The surface that the binder covered on 7,8-dihydroneopterin aldolase from Pelagibaculum spongiae combined a helical patch with a neighbouring loop, both mixing charged side chains with exposed hydrophobic ones. The binder was a nanobody of 120 residues, numbered here sequentially along the chain rather than by an antibody scheme. All structures were computed models of the pair, and every binding outcome was a prediction drawn from them.

Target sequence: MSDTVFIHDLQFPAIIGIMDHERLQRQTVSMDIEFTTDISKAAASGNIEDTVSYAEVAERVTELAQNGEYLLVESLAEDSAQLILQSYSAIEQVTIKVAKPDILPNAGAVGVKIERRR

Starting nanobody: QVQLQESGGGLVQAGGSLRLSCAASGRTFGILLMAWFRQTPGKEREFVAAINLDKGETLYADSVKGRLTISRGNAKNTVSLQMNVLKPDDTAVYYCAAIQEGINKFRRYWGQGTQVTVSS

Predicted starting complex, target first:
């Protein structure tokens, strides 16, 4: 079974990047998170215990990013993927995009996208 | 670990001046930036000014440009903030911060804060 849960355009302010101004002032970070889980059991039972909470995932990843003051979007993406895989044994695969939407005036965003599996 | 000690806060009339100072002590090797932030009750800390200790380059928030000047002090790892033409809106607790280079991360340290109160 390869159903996916997604969190699209999760935005929050964080310290990220290597430039002096990036070390001093928060900027918007945008994340997309997608992971595989079996939704058929929760759909049949109506029981939230049968699914992974996307709200909890979003909260934990936001906290990781806001506490981490990462230098690189790659490092935040990697640590986020590992946090998710280590915290939720039912997740076999996660896809993470980390972006800085405000960094280039003529681009919507720049960033990285990674996929990690058990 | 780095300790930061602020000084120079107080009460001043609008239009007046104050000079804040901050000195870093402890394991200060690798401090790249020193900065001032300020905070009013119920709001998040706001960036005010910073200086790169090696290059001498400065950064200022738009709200304070032209009125506040950050400079390196005579002693190593010391900075000051000259605050001129103070307004009641400048009333806040002013925090010194230091950004220290670490392996794959920078570490941020905060002072205890010094109160600046500008009366109308």
């Amino acid at each position: 079974m390869s159903d996916t849960v997604f969190i699209h355009d999760l935005q929050f302010p964080a310290i990220i990047g290597i430039m002096d101004h990036e070390r001093l002032q928060r900027q918007t970070v945008s994340m997309d998170i997608e992971f595989t889980t079996d939704i058929s059991k929760a759909a049949a039972s109506g029981n939230i215990e049968d699914t992974v909470s996307y709200a909890e995932v979003a909260e934990r990843v936001t906290e990781l990013a806001q506490n981490g003051e990462y230098l690189l979007v790659e490092s935040l993406a990697e640590d986020s993927a590992q946090l998710i895989l280590q915290s939720y044994s039912a997740i076999e695969q996660v896809t993470i995009k980390v972006a800085k939407p405000d960094i280039l005036p003529n681009a919507g965003a720049v960033g990285v996208k990674i996929e990690r599996r058990r | 670990q780095v300790q930061l000690q602020e000084s120079g806060g107080g009460l001043v009339q609008a239009g007046g001046s104050l000079r804040l100072s901050c000195a870093a002590s402890g394991r200060t090797f690798g401090i790249l930036l020193m900065a001032w932030f300020r905070q009013t009750p119920g709001k998040e800390r706001e960036f005010v000014a910073a200086i790169n200790l090696d290059k001498g380059e400065t950064l200022y928030a738009d709200s304070v440009k032209g009125r506040l000047t950050i400079s390196r002090g005579n002693a190593k790892n010391t900075v000051s903030l000259q605050m001129n033409v103070l307004k009641p809106d400048d009333t806040a607790v002013y925090y010194c911060a230091a950004i220290q280079e670490g392996i794959n991360k920078f570490r941020r340290y905060w002072g205890q804060g010094t109160q600046v109160t500008v009366s109308s």

In the starting model, binder residues L33, F47 and A50 gathered around the target's L24. Binder N52 hydrogen-bonded to target D20, and binder L59 lay against D20 and H21. From CDR3, F106 and R108 reached the target's R23, E69 and L71, while framework E44 formed a salt bridge with target R26. Each step altered the baseline, meaning the best design so far, and was compared with it. Substitutions always refer to the nanobody, and the residues they touched belong to the target.

The first step was L33R/N52Y/R108M. L33 in CDR1 had rested on D20 and L24, N52 in CDR2 had bonded to D20, and R108 had combined a salt bridge to E69 with a hydrogen bond to the R23 backbone. The predicted effect was strongly negative, and the starting design remained the baseline. No reliable pose emerged. Methionine cannot reproduce arginine's polar bonds, but any of the three substitutions could have been responsible.

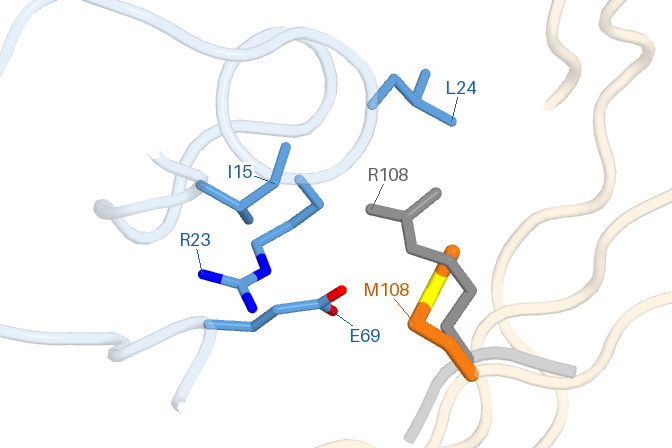
R108M laid onto the earlier pose, with the old side chain gray, the new one orange, and target I15, R23, L24 and E69 blue. Only one of the repeated predictions is pictured each time, with dashes for its possible hydrogen bonds; a bond that most other predictions lack is treated as absent in the text.

Next came I99M/K105I/F106M, all in CDR3. I99 had grazed R23 and L24, K105 had grazed G68 and L71, and F106 had sat against R23 and L71. The predicted effect was positive, and this became the baseline. M99 and M106 touched the same partners lightly, and I105 just reached L71. These contacts did not explain the gain, though an uncharged residue at 105 may have suited the hydrophobic L71 better.

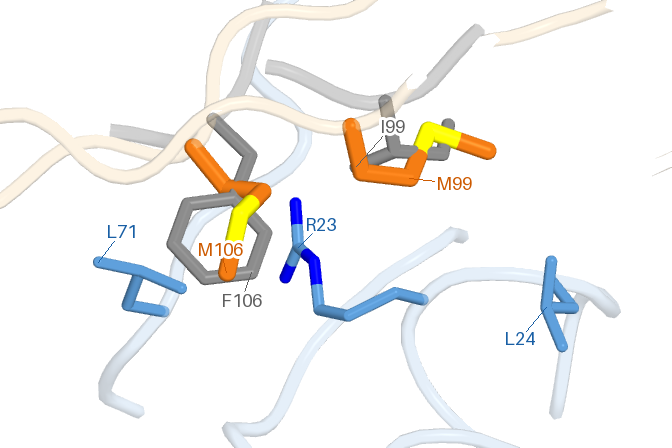
F106M and I99M beside target R23, L24 and L71.

N52K/R108M replaced the asparagine bonded to D20 and the arginine that held R23 and E69. This had a large negative predicted effect and was dropped. The model could not place the binder with confidence. A lysine near acidic D20 looked reasonable on charge alone, but any benefit may have been outweighed by its extra length or the loss of R108.

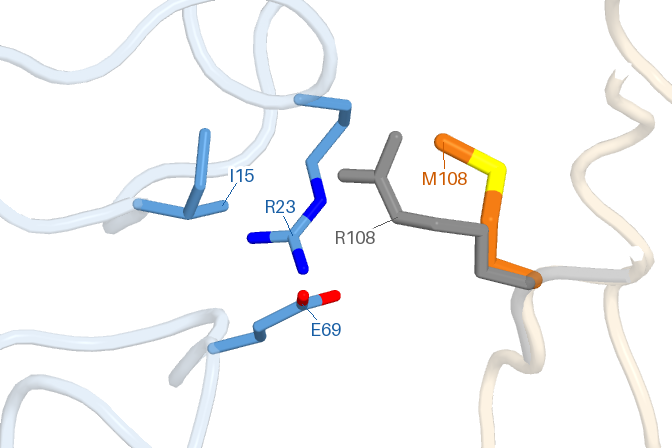
R108M on the earlier pose, near target I15, R23 and E69.

A35S/N104S altered two peripheral residues: A35 in CDR1 had brushed L24, and N104 in CDR3 had brushed L71. The predicted effect was sharply negative, so the baseline stood. The variant had no dependable pose, which such faint contacts hardly explained. Position 35 usually faces into the nanobody fold, so a hydroxyl there might have acted indirectly.

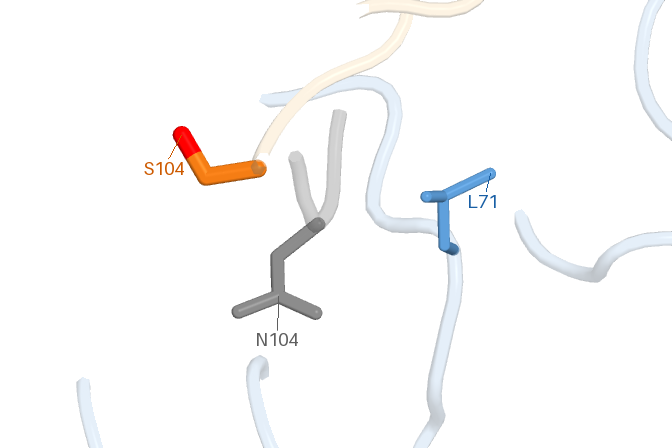
N104S on the earlier pose, beside target L71.

In L59S/M99W, the CDR2 leucine covering D20 and H21 became small and polar, while the methionine skimming R23 and L24 became bulky. The prediction was strongly negative, and neither substitution was kept. The docking became uncertain. Serine probably gave up useful nonpolar surface, and tryptophan may have crowded the helix.

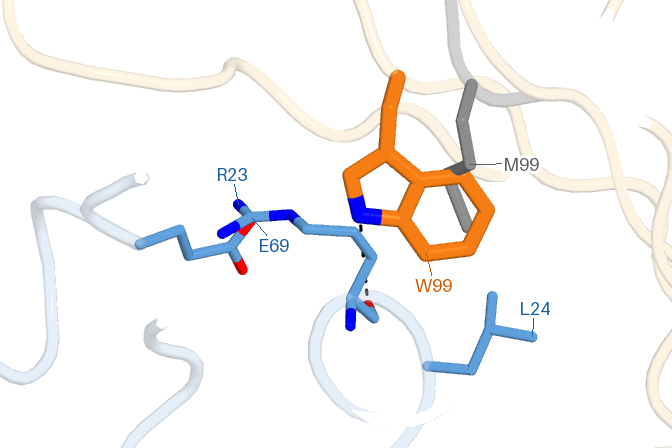
M99W with target R23, L24 and E69.

L33I/L59G changed two leucines on the helical patch, L33 against D20 and L24, and L59 against D20 and H21. A large negative effect was predicted, leaving the baseline unchanged. No convincing complex was found. Glycine removed the side chain at 59 altogether, and isoleucine, branching closer to the backbone, may not have filled the same space as leucine.

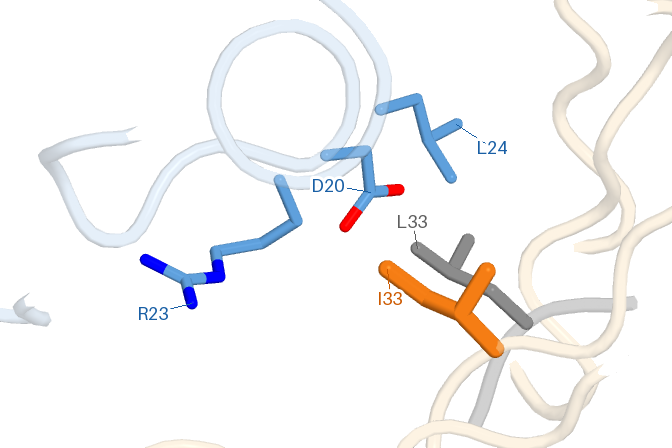
L33I with target D20, R23 and L24.

E101R/N104K made CDR3 more basic. E101 had lacked a consistent partner, and N104 had only brushed L71. The predicted effect was positive, and both substitutions entered the baseline. R101 now lay on L71. K104 packed against Y70, S75 and D79, formed a salt bridge with D79, and made a backbone-to-backbone hydrogen bond with L71. Elsewhere, binder L33 gained contact with R23, L59 with L24, and I105 with G68. Lysine plausibly fitted because its hydrocarbon stem could lie along Y70 while its charged tip reached D79. Removing a glutamate near an acidic surface may also have helped, and the two contributions were not separated.

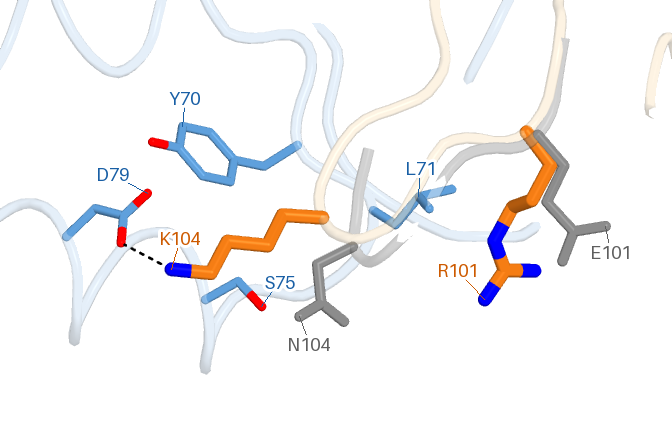
N104K and E101R with target Y70, L71, S75 and D79, the old binder laid onto the new pose.

M99V/K104W followed. M99 had been just touching L24, and K104 had spanned Y70, S75 and D79. The effect was predicted to be strongly negative, and the pair was discarded. The binder's position was no longer well defined. Tryptophan offered ample packing surface but no charge for D79, and the shorter valine may have added to the loss.

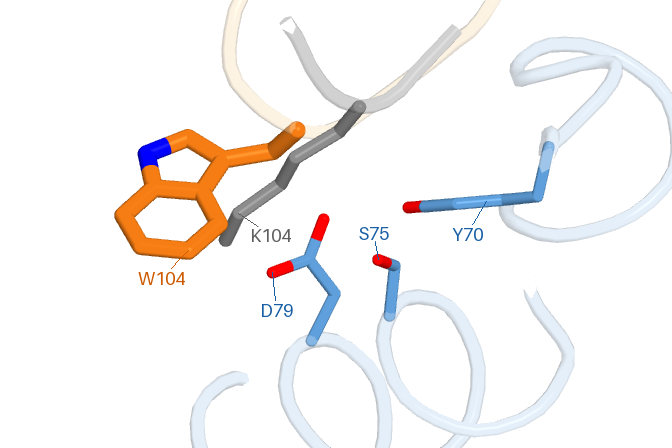
K104W with target Y70, S75 and D79.

K104I/R108A exchanged the lysine paired with D79 and the arginine that bonded to R23 and both packed and paired with E69. The baseline was retained after a heavily negative prediction. There was no trustworthy pose to inspect, but neither new side chain could form a salt bridge, so CDR3 had probably lost its hold on both acids.

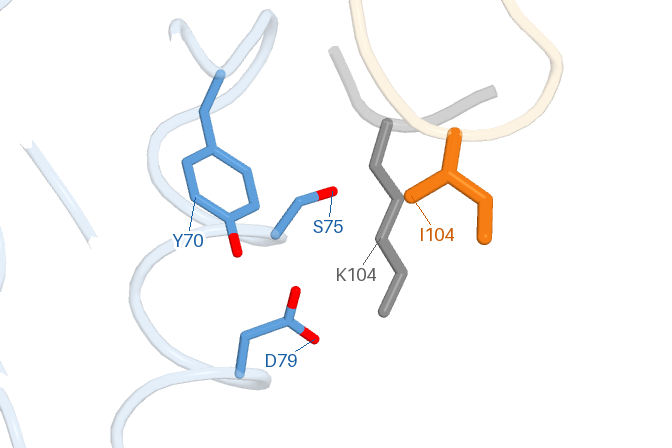
K104I on the earlier pose, near target Y70, S75 and D79.

N52R/I105L changed the hydrogen-bond partner of D20 and the isoleucine that by then lay across G68, E69 and Y70. The predicted effect was negative by a wide margin, and the variant was set aside. R52 did pack against D20 and form a salt bridge with it, but L105 kept only Y70. Binder L59 also lost its packing on D20 and L24, and K104 its packing on Y70. The new ion pair apparently came with a poorer fit across the interface, a reason to look beyond the substituted residue when judging a model.

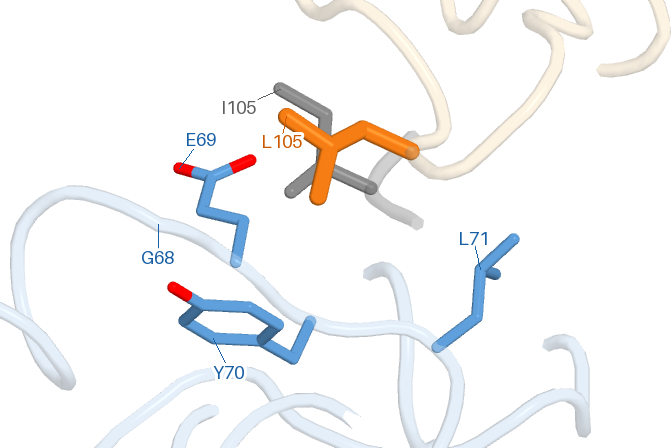
I105L with target G68, E69, Y70 and L71.

I105Q/R108D acted on the target loop, where I105 covered G68 to Y70 and R108 held E69 as well as the R23 backbone. Its predicted effect was strongly negative, and it was not adopted. No pose could be trusted. Aspartate would have put a negative charge near E69, and glutamine probably made a poorer packing partner than isoleucine.

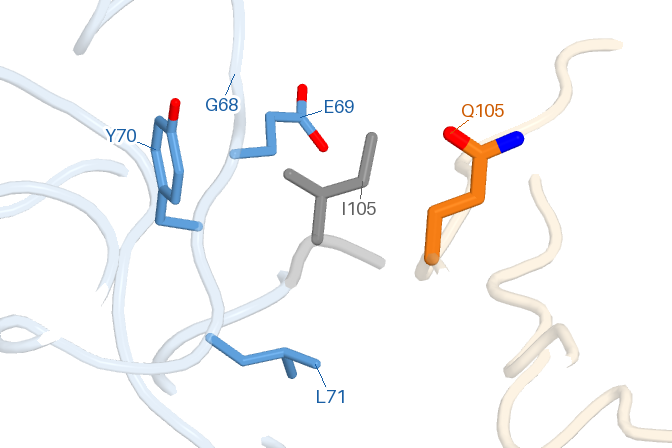
I105Q on the earlier pose, beside target G68, E69, Y70 and L71.

N52R/K104V replaced the residues bonded to D20 and D79. The model predicted a large negative effect, so both original residues stayed. This time the arginine came without a credible pose. Valine was too short and nonpolar to engage D79, although R52, present in two unfavourable variants, could have shared the blame.

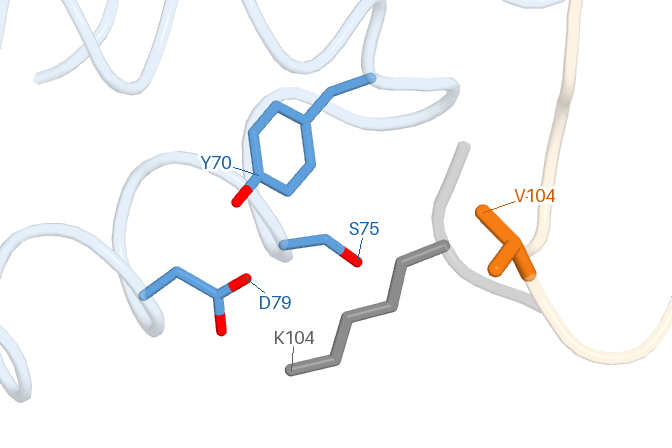
K104V on the earlier pose, near target Y70, S75 and D79.

L33Y/R108G enlarged the leucine then resting on D20 and R23 and removed the side chain linking R23 with E69. The predicted effect was again strongly negative, and the baseline held. The complex was poorly defined. Tyrosine may have been too large for its site, while glycine would have lost the arginine's bonds and loosened CDR3.

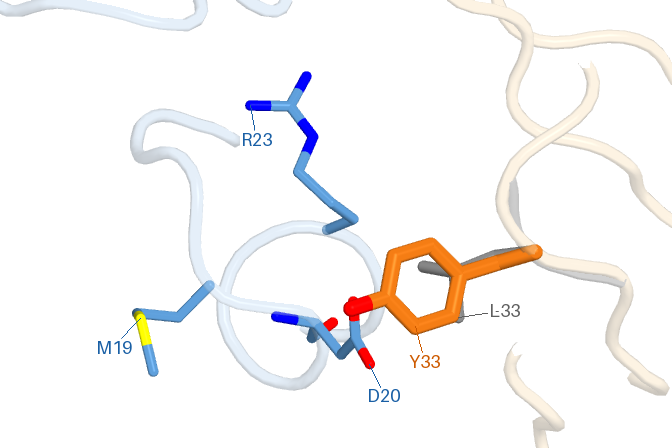
L33Y on the earlier pose, beside target M19, D20 and R23.

L33F/K104T put a ring in place of the leucine on D20 and R23, and a short polar residue in place of the lysine reaching D79. A steeply negative prediction ruled the pair out. The binder found no settled placement. Threonine could not preserve the salt bridge, so the result was not proof against an aromatic residue at 33.

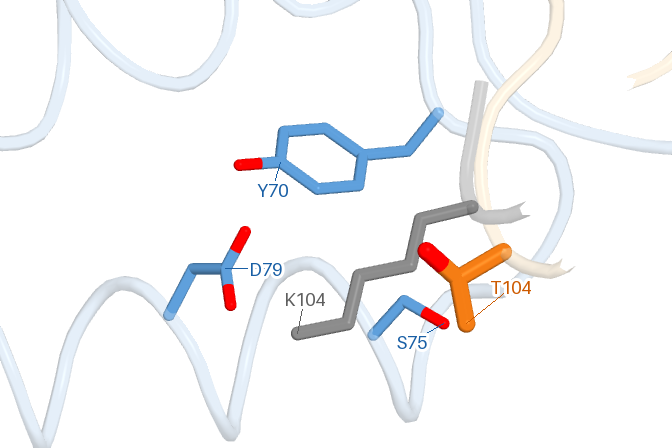
K104T with target Y70, S75 and D79.

M99L/R108L introduced leucines where M99 had skimmed L24 and R108 had bound R23 and E69. The predicted effect was large and negative, and the baseline carried on. The pose was again unreliable. Since methionine to leucine is a mild change at a light contact, the missing arginine was the likelier cause.

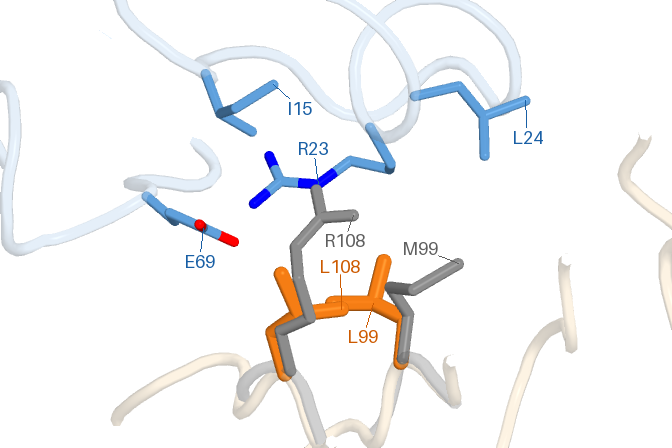
R108L and M99L on the earlier pose, with target I15, R23, L24 and E69.

L32A/G102L involved a CDR1 leucine with no regular target partner and a CDR3 glycine that just reached L71. The predicted effect was positive, and the variant became the baseline. A32 still had no steady contact, and L102 only grazed L71, so the contacts offered no explanation. Replacing glycine may have steadied CDR3, or the smaller residue at 32 may have let the loops settle differently.

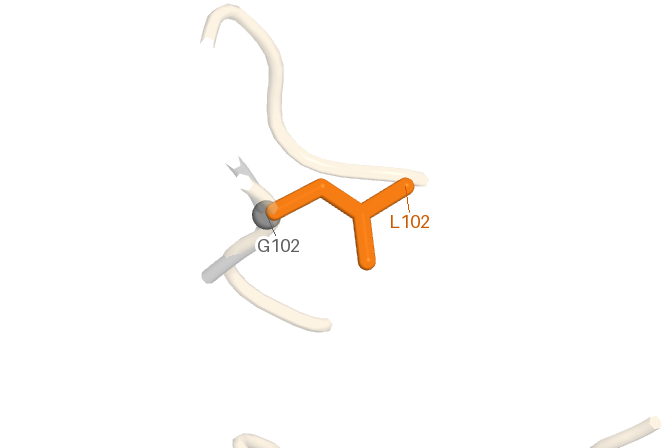
G102L, with no target residue close enough to be drawn.

L102G/K104R restored glycine at the light L71 contact and changed the lysine lying on Y70, S75 and D79. The predicted effect was negative, though more moderately so, and the baseline was kept. G102 still grazed L71. R104 retained the D79 salt bridge, the L71 backbone bond and the packing on S75, and added a hydrogen bond to the S75 backbone, but it no longer packed on Y70. Binder R101 lost its packing on L71, while binder F37 gained L24. Keeping the charge probably preserved the pose, and either arginine's shape or the more flexible glycine could have cost the fit.

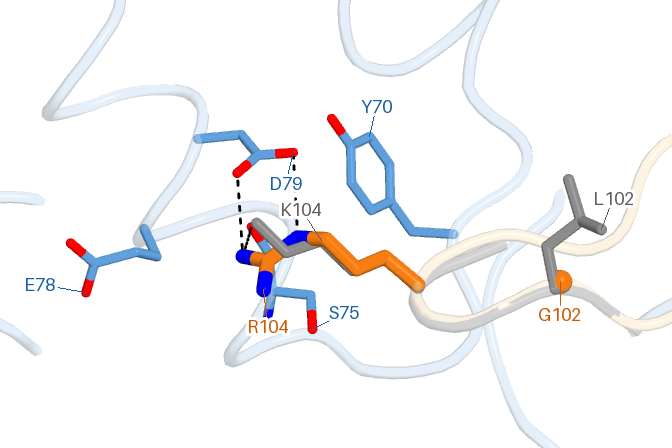
K104R and L102G with target Y70, S75, E78 and D79.

N52L/L59Y altered the asparagine bonded to D20 and the leucine covering D20, H21 and L24. The prediction was strongly negative, and neither substitution was carried forward. No confident placement resulted. Leucine could not donate a side-chain hydrogen bond to D20, and tyrosine may have been too bulky against the helix.

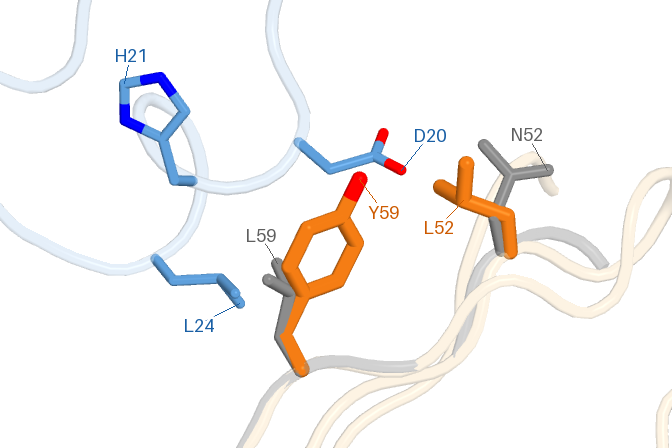
L59Y and N52L on the earlier pose, with target D20, H21 and L24.

The best design overall was therefore the baseline established by L32A/G102L, carrying L32A/I99M/E101R/G102L/N104K/K105I/F106M. Its predicted binding was far better than that of the start, and its modelled interface was confident. In that model, binder M106 packed on R23 and L71 and shared a backbone hydrogen bond with E69.

Final nanobody: QVQLQESGGGLVQAGGSLRLSCAASGRTFGIALMAWFRQTPGKEREFVAAINLDKGETLYADSVKGRLTISRGNAKNTVSLQMNVLKPDDTAVYYCAAMQRLIKIMRRYWGQGTQVTVSS

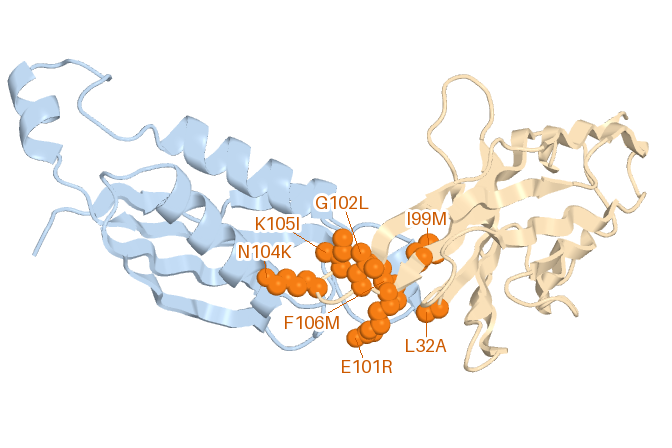
The whole final complex, with the target pale blue, the binder pale orange, and side chains that differ from the start shown as orange spheres.

Taken together, the predictions favoured a binder that covered the target's hydrophobic side chains while pairing with the acids around them. On the helical patch, this meant leucines at binder positions 33 and 59, joined by F47 and A50 around target L24, and a compact asparagine at 52 bonded to target D20. Binder E57 remained close to the like-charged D20 and was never tested.

On the adjoining loop and helix, the predictions favoured arginine at 108 to link the target's R23 backbone with E69, and lysine at 104 to lie along Y70 and reach D79. Isoleucine at 105 covered target G68 to Y70, while M106 and R101 lay on target L71. Alanine at 32, methionine at 99 and leucine at 102 belonged to the preferred combination without a clear role in the contacts.

The models argued against removing the positive charge at 104 or 108, resizing or reshaping the leucines at 33 and 59, and replacing N52, even to gain a salt bridge. Because substitutions were always made together, these preferences rested on recurring patterns rather than on isolated tests of any one position.